# Designing a nanobody against a UspA family protein

The target is a nucleotide-binding universal stress protein of the UspA family, from Pseudomonadota.

Target sequence: MYNKILIASALNQGFSDRALAAAKLLVSENGKIIVAHVIEPVNNVVQSFVSKDVESKAYEKIKDLMAERCHDEAVESEILHGQAGREISKYANKIEADCIIIGSHKPGLEDFFLGSTSARVVRYSKCSVHVLR

Starting nanobody: QVQLQESGGGLVQAGGSLRLSCAASGSDFIILFLGWYRQAPGKEREQVAGILSYDITAYADSVKGRFTISRDNDTVYLQMNSLKPEDTAVYYCAALAKDELIEGGNEIYWGQGTQVTVSS

Here is the predicted structure of the unmutated complex.
Amino acid sequence: MYNKILIASALNQGFSDRALAAAKLLVSENGKIIVAHVIEPVNNVVQSFVSKDVESKAYEKIKDLMAERCHDEAVESEILHGQAGREISKYANKIEADCIIIGSHKPGLEDFFLGSTSARVVRYSKCSVHVLR
Amino acid sequence: QVQLQESGGGLVQAGGSLRLSCAASGSDFIILFLGWYRQAPGKEREQVAGILSYDITAYADSVKGRFTISRDNDTVYLQMNSLKPEDTAVYYCAALAKDELIEGGNEIYWGQGTQVTVSS
Repeated sequence: MYNKILIASALNQGFSDRALAAAKLLVSENGKIIVAHVIEPVNNVVQSFVSKDVESKAYEKIKDLMAERCHDEAVESEILHGQAGREISKYANKIEADCIIIGSHKPGLEDFFLGSTSARVVRYSKCSVHVLR
Repeated sequence: QVQLQESGGGLVQAGGSLRLSCAASGSDFIILFLGWYRQAPGKEREQVAGILSYDITAYADSVKGRFTISRDNDTVYLQMNSLKPEDTAVYYCAALAKDELIEGGNEIYWGQGTQVTVSS
């Protein structure tokens, strides 16, 4: 169905599994699946804790989580920096993805709300967007 | 709309231990950071220990090896061992939270503070 699917993941286990399963059903025989995670900037009050050592540890932890969530050889992964909705939309356009898979919102929000990241991706993406609930 | 409830402060002799706790509550937001800051009389508020995204812990140099920060869901704990008179301060719980419904919006929230006094 789609030649290049971008999964926008916050790296939680449940969503990652469901999103990958959906992508495998939607991807064409020779299509590609890419999982992206966005690292967002922190407030300046918290920034004082973020030494080079802390940044290195965080990056290694993210790499470990990506490997753990995406341990299928046919699935590529990418780490982006910035505001999640903006960076996912930009990256989808850059790689010419024809489908984005993203969650609707974090658990605990009322079901009729669409989280701000998902809303921005739906509004500004040029390709199909599959919102998992 | 994060609400922070601190407990565990008090008076202790040098070499003693205290355990602080802080429960964070509220709805419609994601907690990106939970941690502790302190302010001694006549000094600026300074970082002590924090749990950042991806469960990465960080400590001020002055407390490394003596203090241990830990988290259970939205409750953060600070185990303070080998306390010194210079650890005397008001300790503040802090949370950085992002409103799930507002893009780019994250705010720092502070507790009321709890006094820790270490006598010599």

Residues are numbered sequentially along each chain, not by an antibody scheme. All structures here are computed, as is every judgment that a change strengthens, weakens or preserves binding.

In the starting model, the nanobody's framework and F33 of CDR1 meet a largely hydrophobic target helix bearing V45, V46 and F49. CDR2 lies against the target's H37 and its helical K57, A58, K61 and I62. CDR3 reaches the target's E40, N43, the loop from H105 to F113, S116 and R120. Each trial makes substitutions in the nanobody and compares the result with the working design, the best so far.

## Trial 1: I56V and G105P

The predicted verdict on I56V with G105P is an equivalent binder. Shortening CDR2 residue 56 preserves contact with target K57 and A58 but gives up K61. CDR3 residue 105 has no consistent contact as glycine or proline. The working design is unchanged.

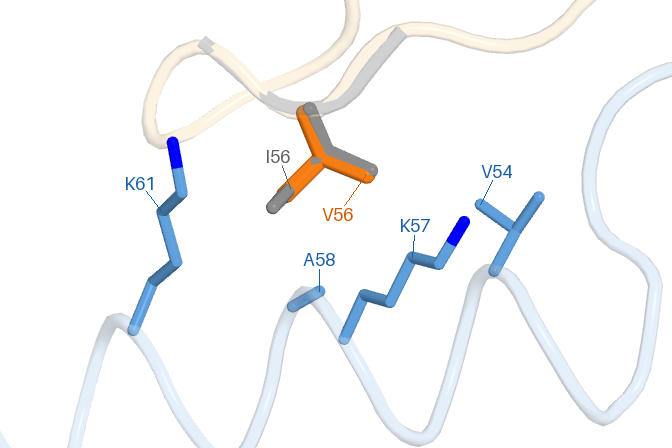
I56V beside target V54, K57, A58 and K61, with the old side chain gray, the new one orange and target residues blue. Dashes in these pictures mark polar contacts in a single prediction; only those that persist from model to model count as bonds in the text.

## Trial 2: F29Y and L96D

Introduce F29Y and L96D, and predicted binding improves. In CDR3, L96 rests against target N43 and V46. Aspartate keeps both contacts and adds a hydrogen bond to the N43 backbone. CDR1 residue 29 goes from grazing target K106 to having no persistent contact.

A short polar side chain plausibly suits the exposed backbone of this target loop, although the pairing prevents separate credit. Both substitutions enter the working design.

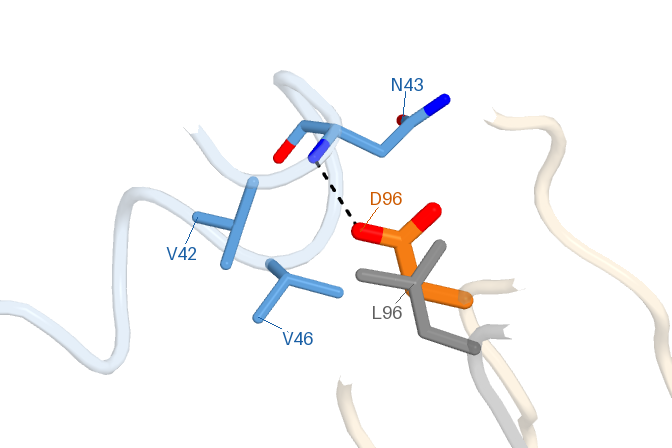
L96D with target V42, N43 and V46.

## Trial 3: F33G and L52M

On this prediction, F33G and L52M would make binding much weaker. In the working design, F33 lies against target V46 and F49, and L52 of CDR2 against target V50. The variant cannot be placed reliably, so its contacts are unknown. Glycine removes the whole aromatic side chain from a hydrophobic patch, a likely cost, but methionine may contribute. Neither is kept.

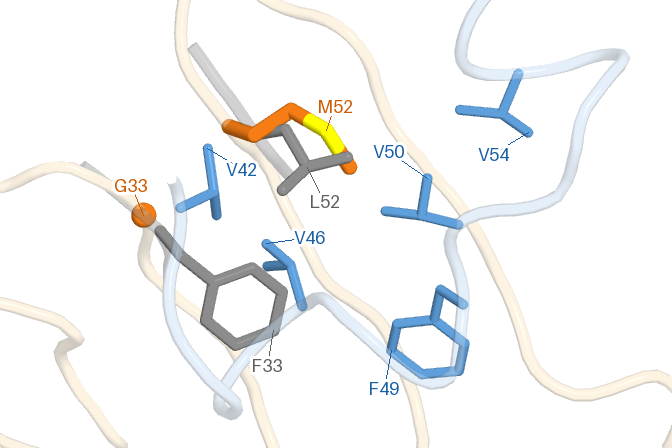
L52M and F33G with target V42, V46, F49, V50 and V54.

## Trial 4: I30L and D96Y

The I30L, D96Y variant is predicted to be an impaired binder. CDR1 residue 30 touches target K106 either way. Tyrosine at 96 adds contact with target V42 but loses the hydrogen bond to the N43 backbone, and the nanobody's E100 loses one to target S116. Extra bulk seems a poor exchange for these bonds, even though others form elsewhere. The working design stands.

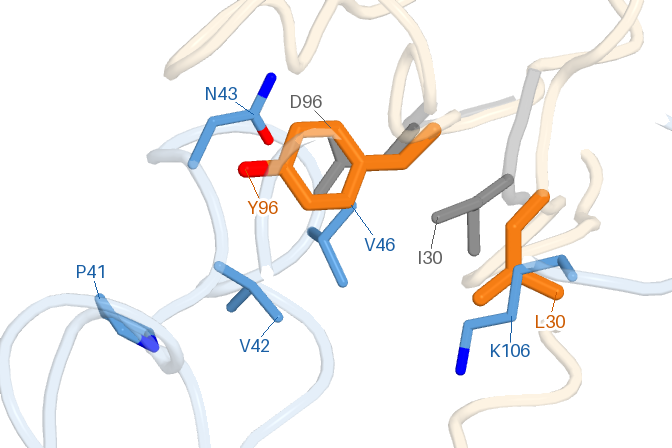
D96Y and I30L with target P41, V42, N43, V46 and K106.

## Trial 5: G50V and D99T

With G50V and D99T comes a steep decline in predicted binding. G50 in CDR2 only brushes target F49, and D99 in CDR3 only brushes target S116. The variant has no dependable binding geometry, and such slight contacts do not explain the loss. Valine may crowd F49, or either substitution may reshape its loop. Both are discarded.

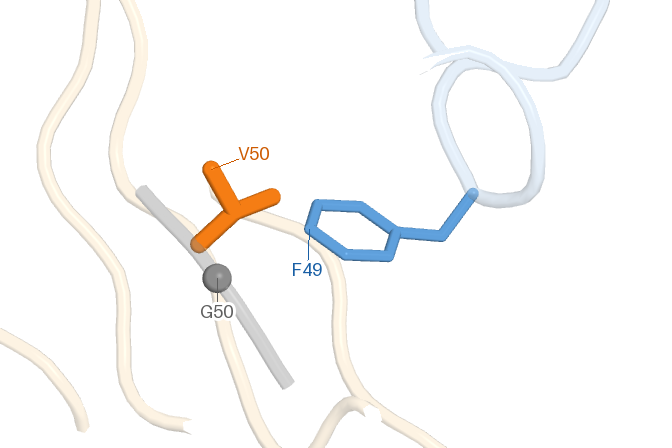
G50V beside target F49.

## Trial 6: F33P and Y54A

F33P and Y54A are expected to make binding far weaker. Besides the F33 ring, this removes that of Y54 in CDR2, which hydrogen-bonds to target H37 and lies against H37, K61 and I62. No trustworthy complex emerges. Losing two aromatic anchors is a plausible cause, though their shares cannot be separated. Both original residues stay.

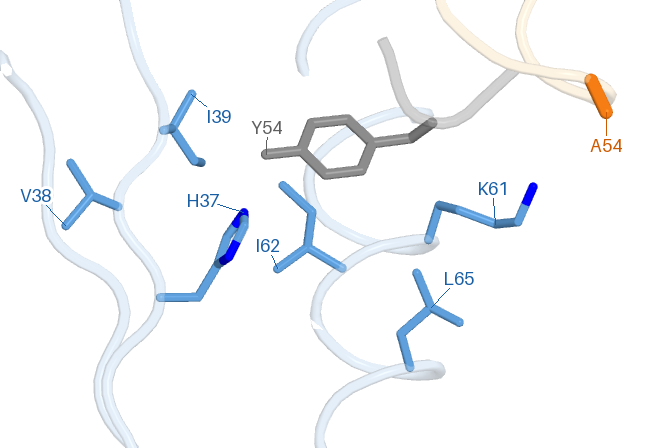
Y54A, with the variant laid onto the earlier design's pose, among target H37, V38, I39, K61, I62 and L65.

## Trial 7: F33V and G104S

For F33V with G104S, the computed verdict is a severely impaired binder. Valine at 33 touches target V42 and V46 but no longer reaches F49, and framework Y37 loses its nonpolar contact with target V45. CDR3 residue 104 gives up only a glancing contact with target Q83.

Glycine, proline and valine at 33 all accompany large predicted losses. Each has a partner substitution, but the pattern suggests that this patch needs a large ring. The pair is dropped.

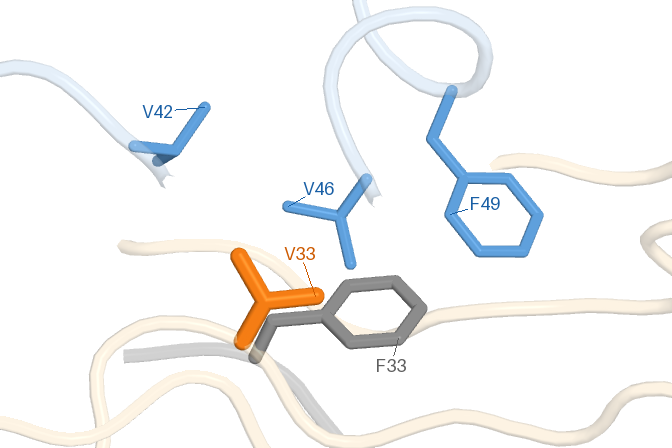
F33V with target V42, V46 and F49.

## Trial 8: I56H and L101I

Introduce I56H and L101I, and expected binding falls sharply. I56 lies against target K57 and A58, and L101 of CDR3 against target F113. The variant's placement is too uncertain to show new contacts. A polar ring may fit poorly where isoleucine and valine both serve, or earlier branching at 101 may spoil the fit to F113. Neither is retained.

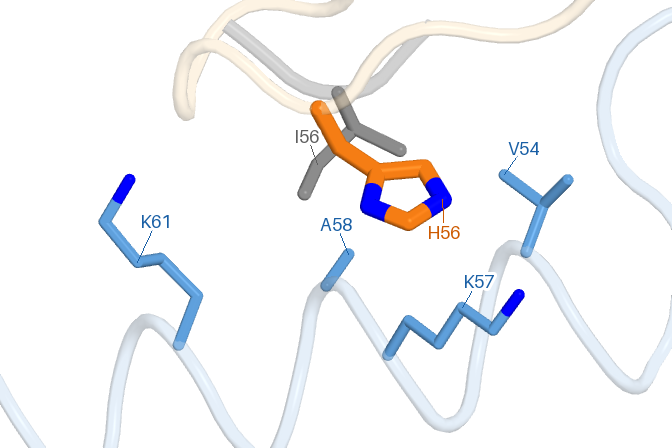
I56H with target V54, K57, A58 and K61.

## Trial 9: L32F and A58V

On this prediction, L32F and A58V would make binding stronger. In CDR1, L32 just reaches target P41, whereas phenylalanine settles against target E40. In CDR2, valine at 58 keeps alanine's contact with target F49 and adds V54. CDR3 also engages more fully: D96 meets target V42, E100 meets target H105, and N106 hydrogen-bonds to the target's P41 backbone.

The larger hydrophobic side chains probably fill spare room, though either could supply most of the gain. Both join the working design.

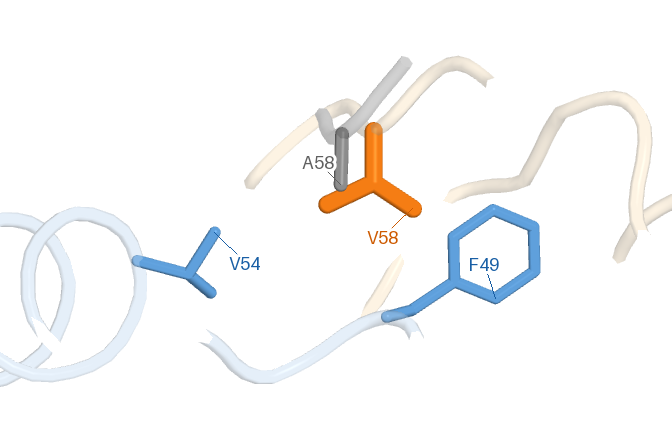
A58V with target F49 and V54.

## Trial 10: D28N and I56V

The D28N, I56V variant is predicted to be an equivalent binder. CDR1 residue 28 touches target L109 with or without its charge. Valine at 56 keeps target K57 and A58 and this time gains K61, so that contact appears marginal. The working design keeps D28 and I56.

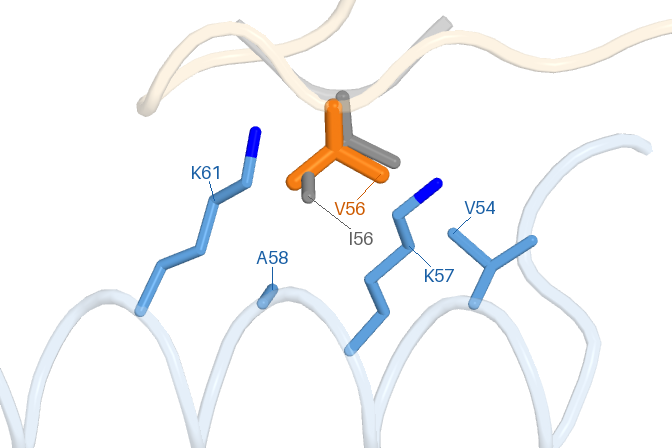
I56V with target V54, K57, A58 and K61.

## Trial 11: D96Q and E100N

D96Q and E100N bring a decline in computed binding. Glutamine at 96 hydrogen-bonds to the backbone of target P41 as well as N43, but leaves V46. Asparagine at 100 retains target H105 and one backbone bond to S116, while losing K106, L109 and a second S116 bond. Either loss could outweigh the added hydrogen bond, and neither substitution is kept.

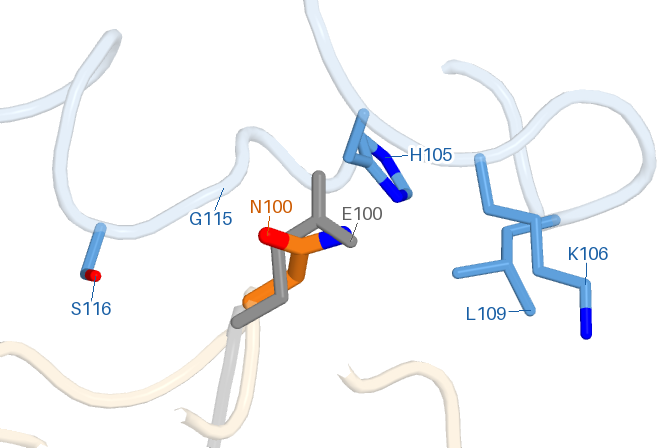
E100N with target H105, K106, L109, G115 and S116.

## Trial 12: D96L and E103K

D96L with E103K is modelled as making binding much weaker. Leucine keeps the contacts with target V42, N43 and V46 but cannot hydrogen-bond through its side chain. In CDR3, E103 forms a salt bridge with target R120; lysine breaks it and brings a positive charge near target R123. The nanobody's E100 also loses target H105 and K106. Repulsion probably compounds the missing bond at 96. The working design stands.

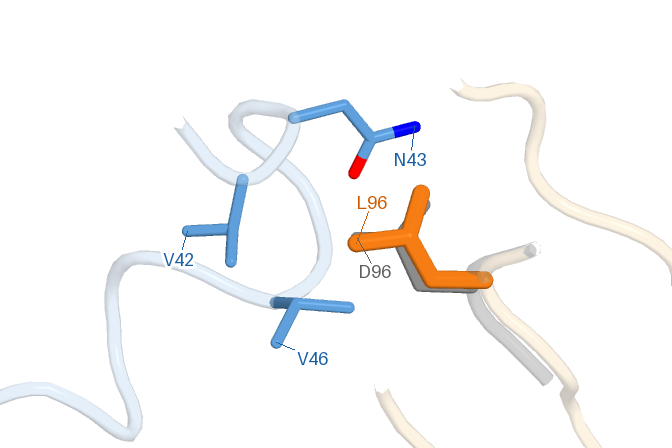
D96L with target V42, N43 and V46.

## Trial 13: E100V and I102T

The predicted verdict on E100V with I102T is an equivalent binder. Valine loses target K106 and L109 but keeps H105 and both backbone bonds to S116. CDR3 residue 102, previously in faint contact with S116, now bonds to it through its own backbone.

Glutamate at 100 thus appears replaceable, at least alongside T102. The S116 bonds may matter more, consistent with asparagine losing one in trial 11. The pair is not carried forward.

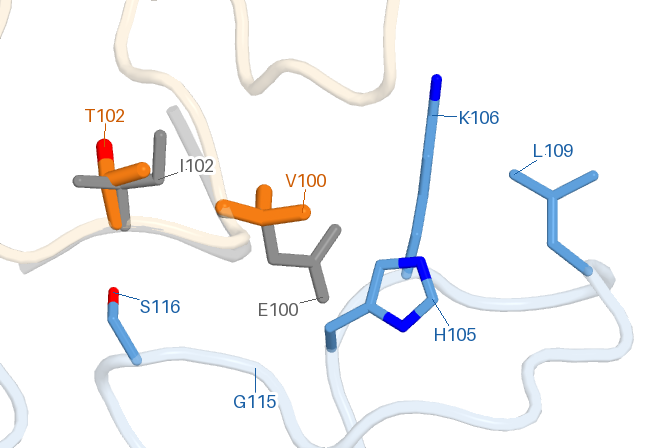
E100V and I102T with target H105, K106, L109, G115 and S116.

## Trial 14: D96E and I108T

Introduce D96E and I108T, and predicted binding drops steeply. Glutamate retains all of aspartate's contacts, including the bond to the target's N43 backbone. Threonine at 108 in CDR3 still touches target V45 and adds a hydrogen bond to N43. These contacts do not account for the result. The longer acid may be strained, or a hydroxyl may be unwelcome beside V45. Both are discarded.

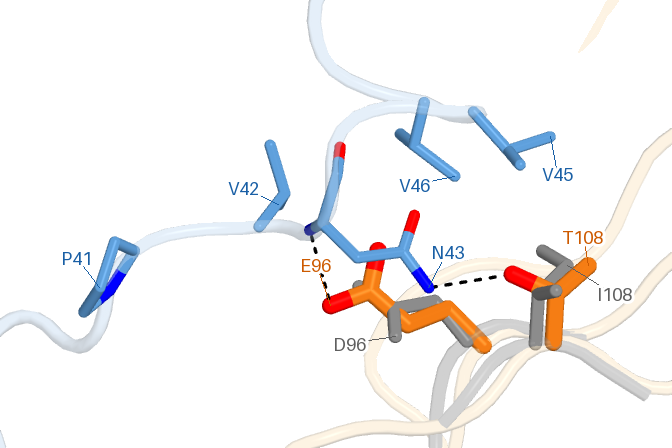
D96E and I108T with target P41, V42, N43, V45 and V46.

## Trial 15: F32L and N106R

On this prediction, F32L and N106R would make binding weaker. Leucine at 32 only skims target E40. Arginine at 106 keeps the bond to the target's P41 backbone and gains V42, but the nanobody's D96 loses V42 and its E100 loses target H105. Both lost contacts were gained in trial 9, which suggests a supporting role for F32, although arginine could also disturb CDR3. Neither is kept.

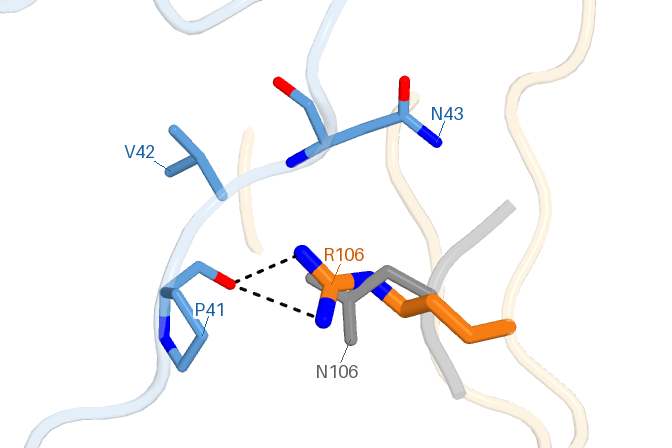
N106R with target P41, V42 and N43.

## The final design

The best design is that of trial 9, carrying F29Y, L32F, A58V and L96D. It is predicted to bind far better than the starting nanobody, with moderate confidence in the modelled interface.

Final sequence: QVQLQESGGGLVQAGGSLRLSCAASGSDYIIFFLGWYRQAPGKEREQVAGILSYDITVYADSVKGRFTISRDNDTVYLQMNSLKPEDTAVYYCAADAKDELIEGGNEIYWGQGTQVTVSS

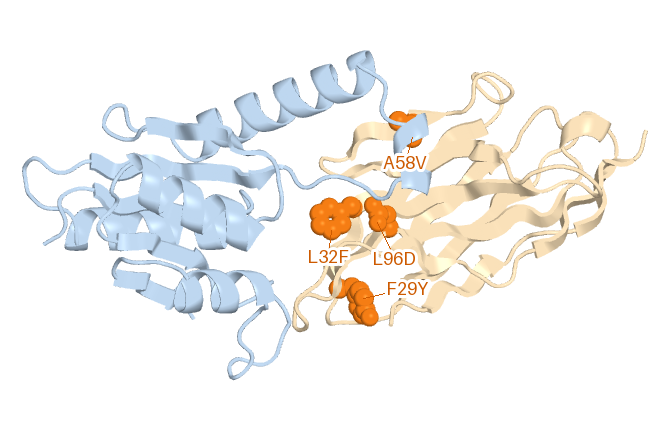
The final complex, with the target pale blue, the nanobody pale orange and side chains that differ from the start as orange spheres.

## What this target wants

Because the substitutions come in pairs, preferences at single positions remain inferences. The predictions favor hydrophobic cover over target V45, V46, F49 and V54, supplied by the nanobody's F33, Y37, V58, I108 and W110. They also favor its F32 against target E40, its Y54 against target H37, and isoleucine or valine at 56.

In CDR3, they favor a short acid at 96 bonding to the target's N43 backbone, an acid at 103 facing target R120, and backbone bonds from residue 100 to target S116. The nanobody's K98 pairs with target E40 but is never varied.

The predictions argue against shrinking the nanobody's aromatic residues, replacing D96 with a longer or nonpolar side chain, and placing positive charge at 103. They also counsel caution with G50, D99, L101 and I108, where even modest substitutions accompany large predicted losses.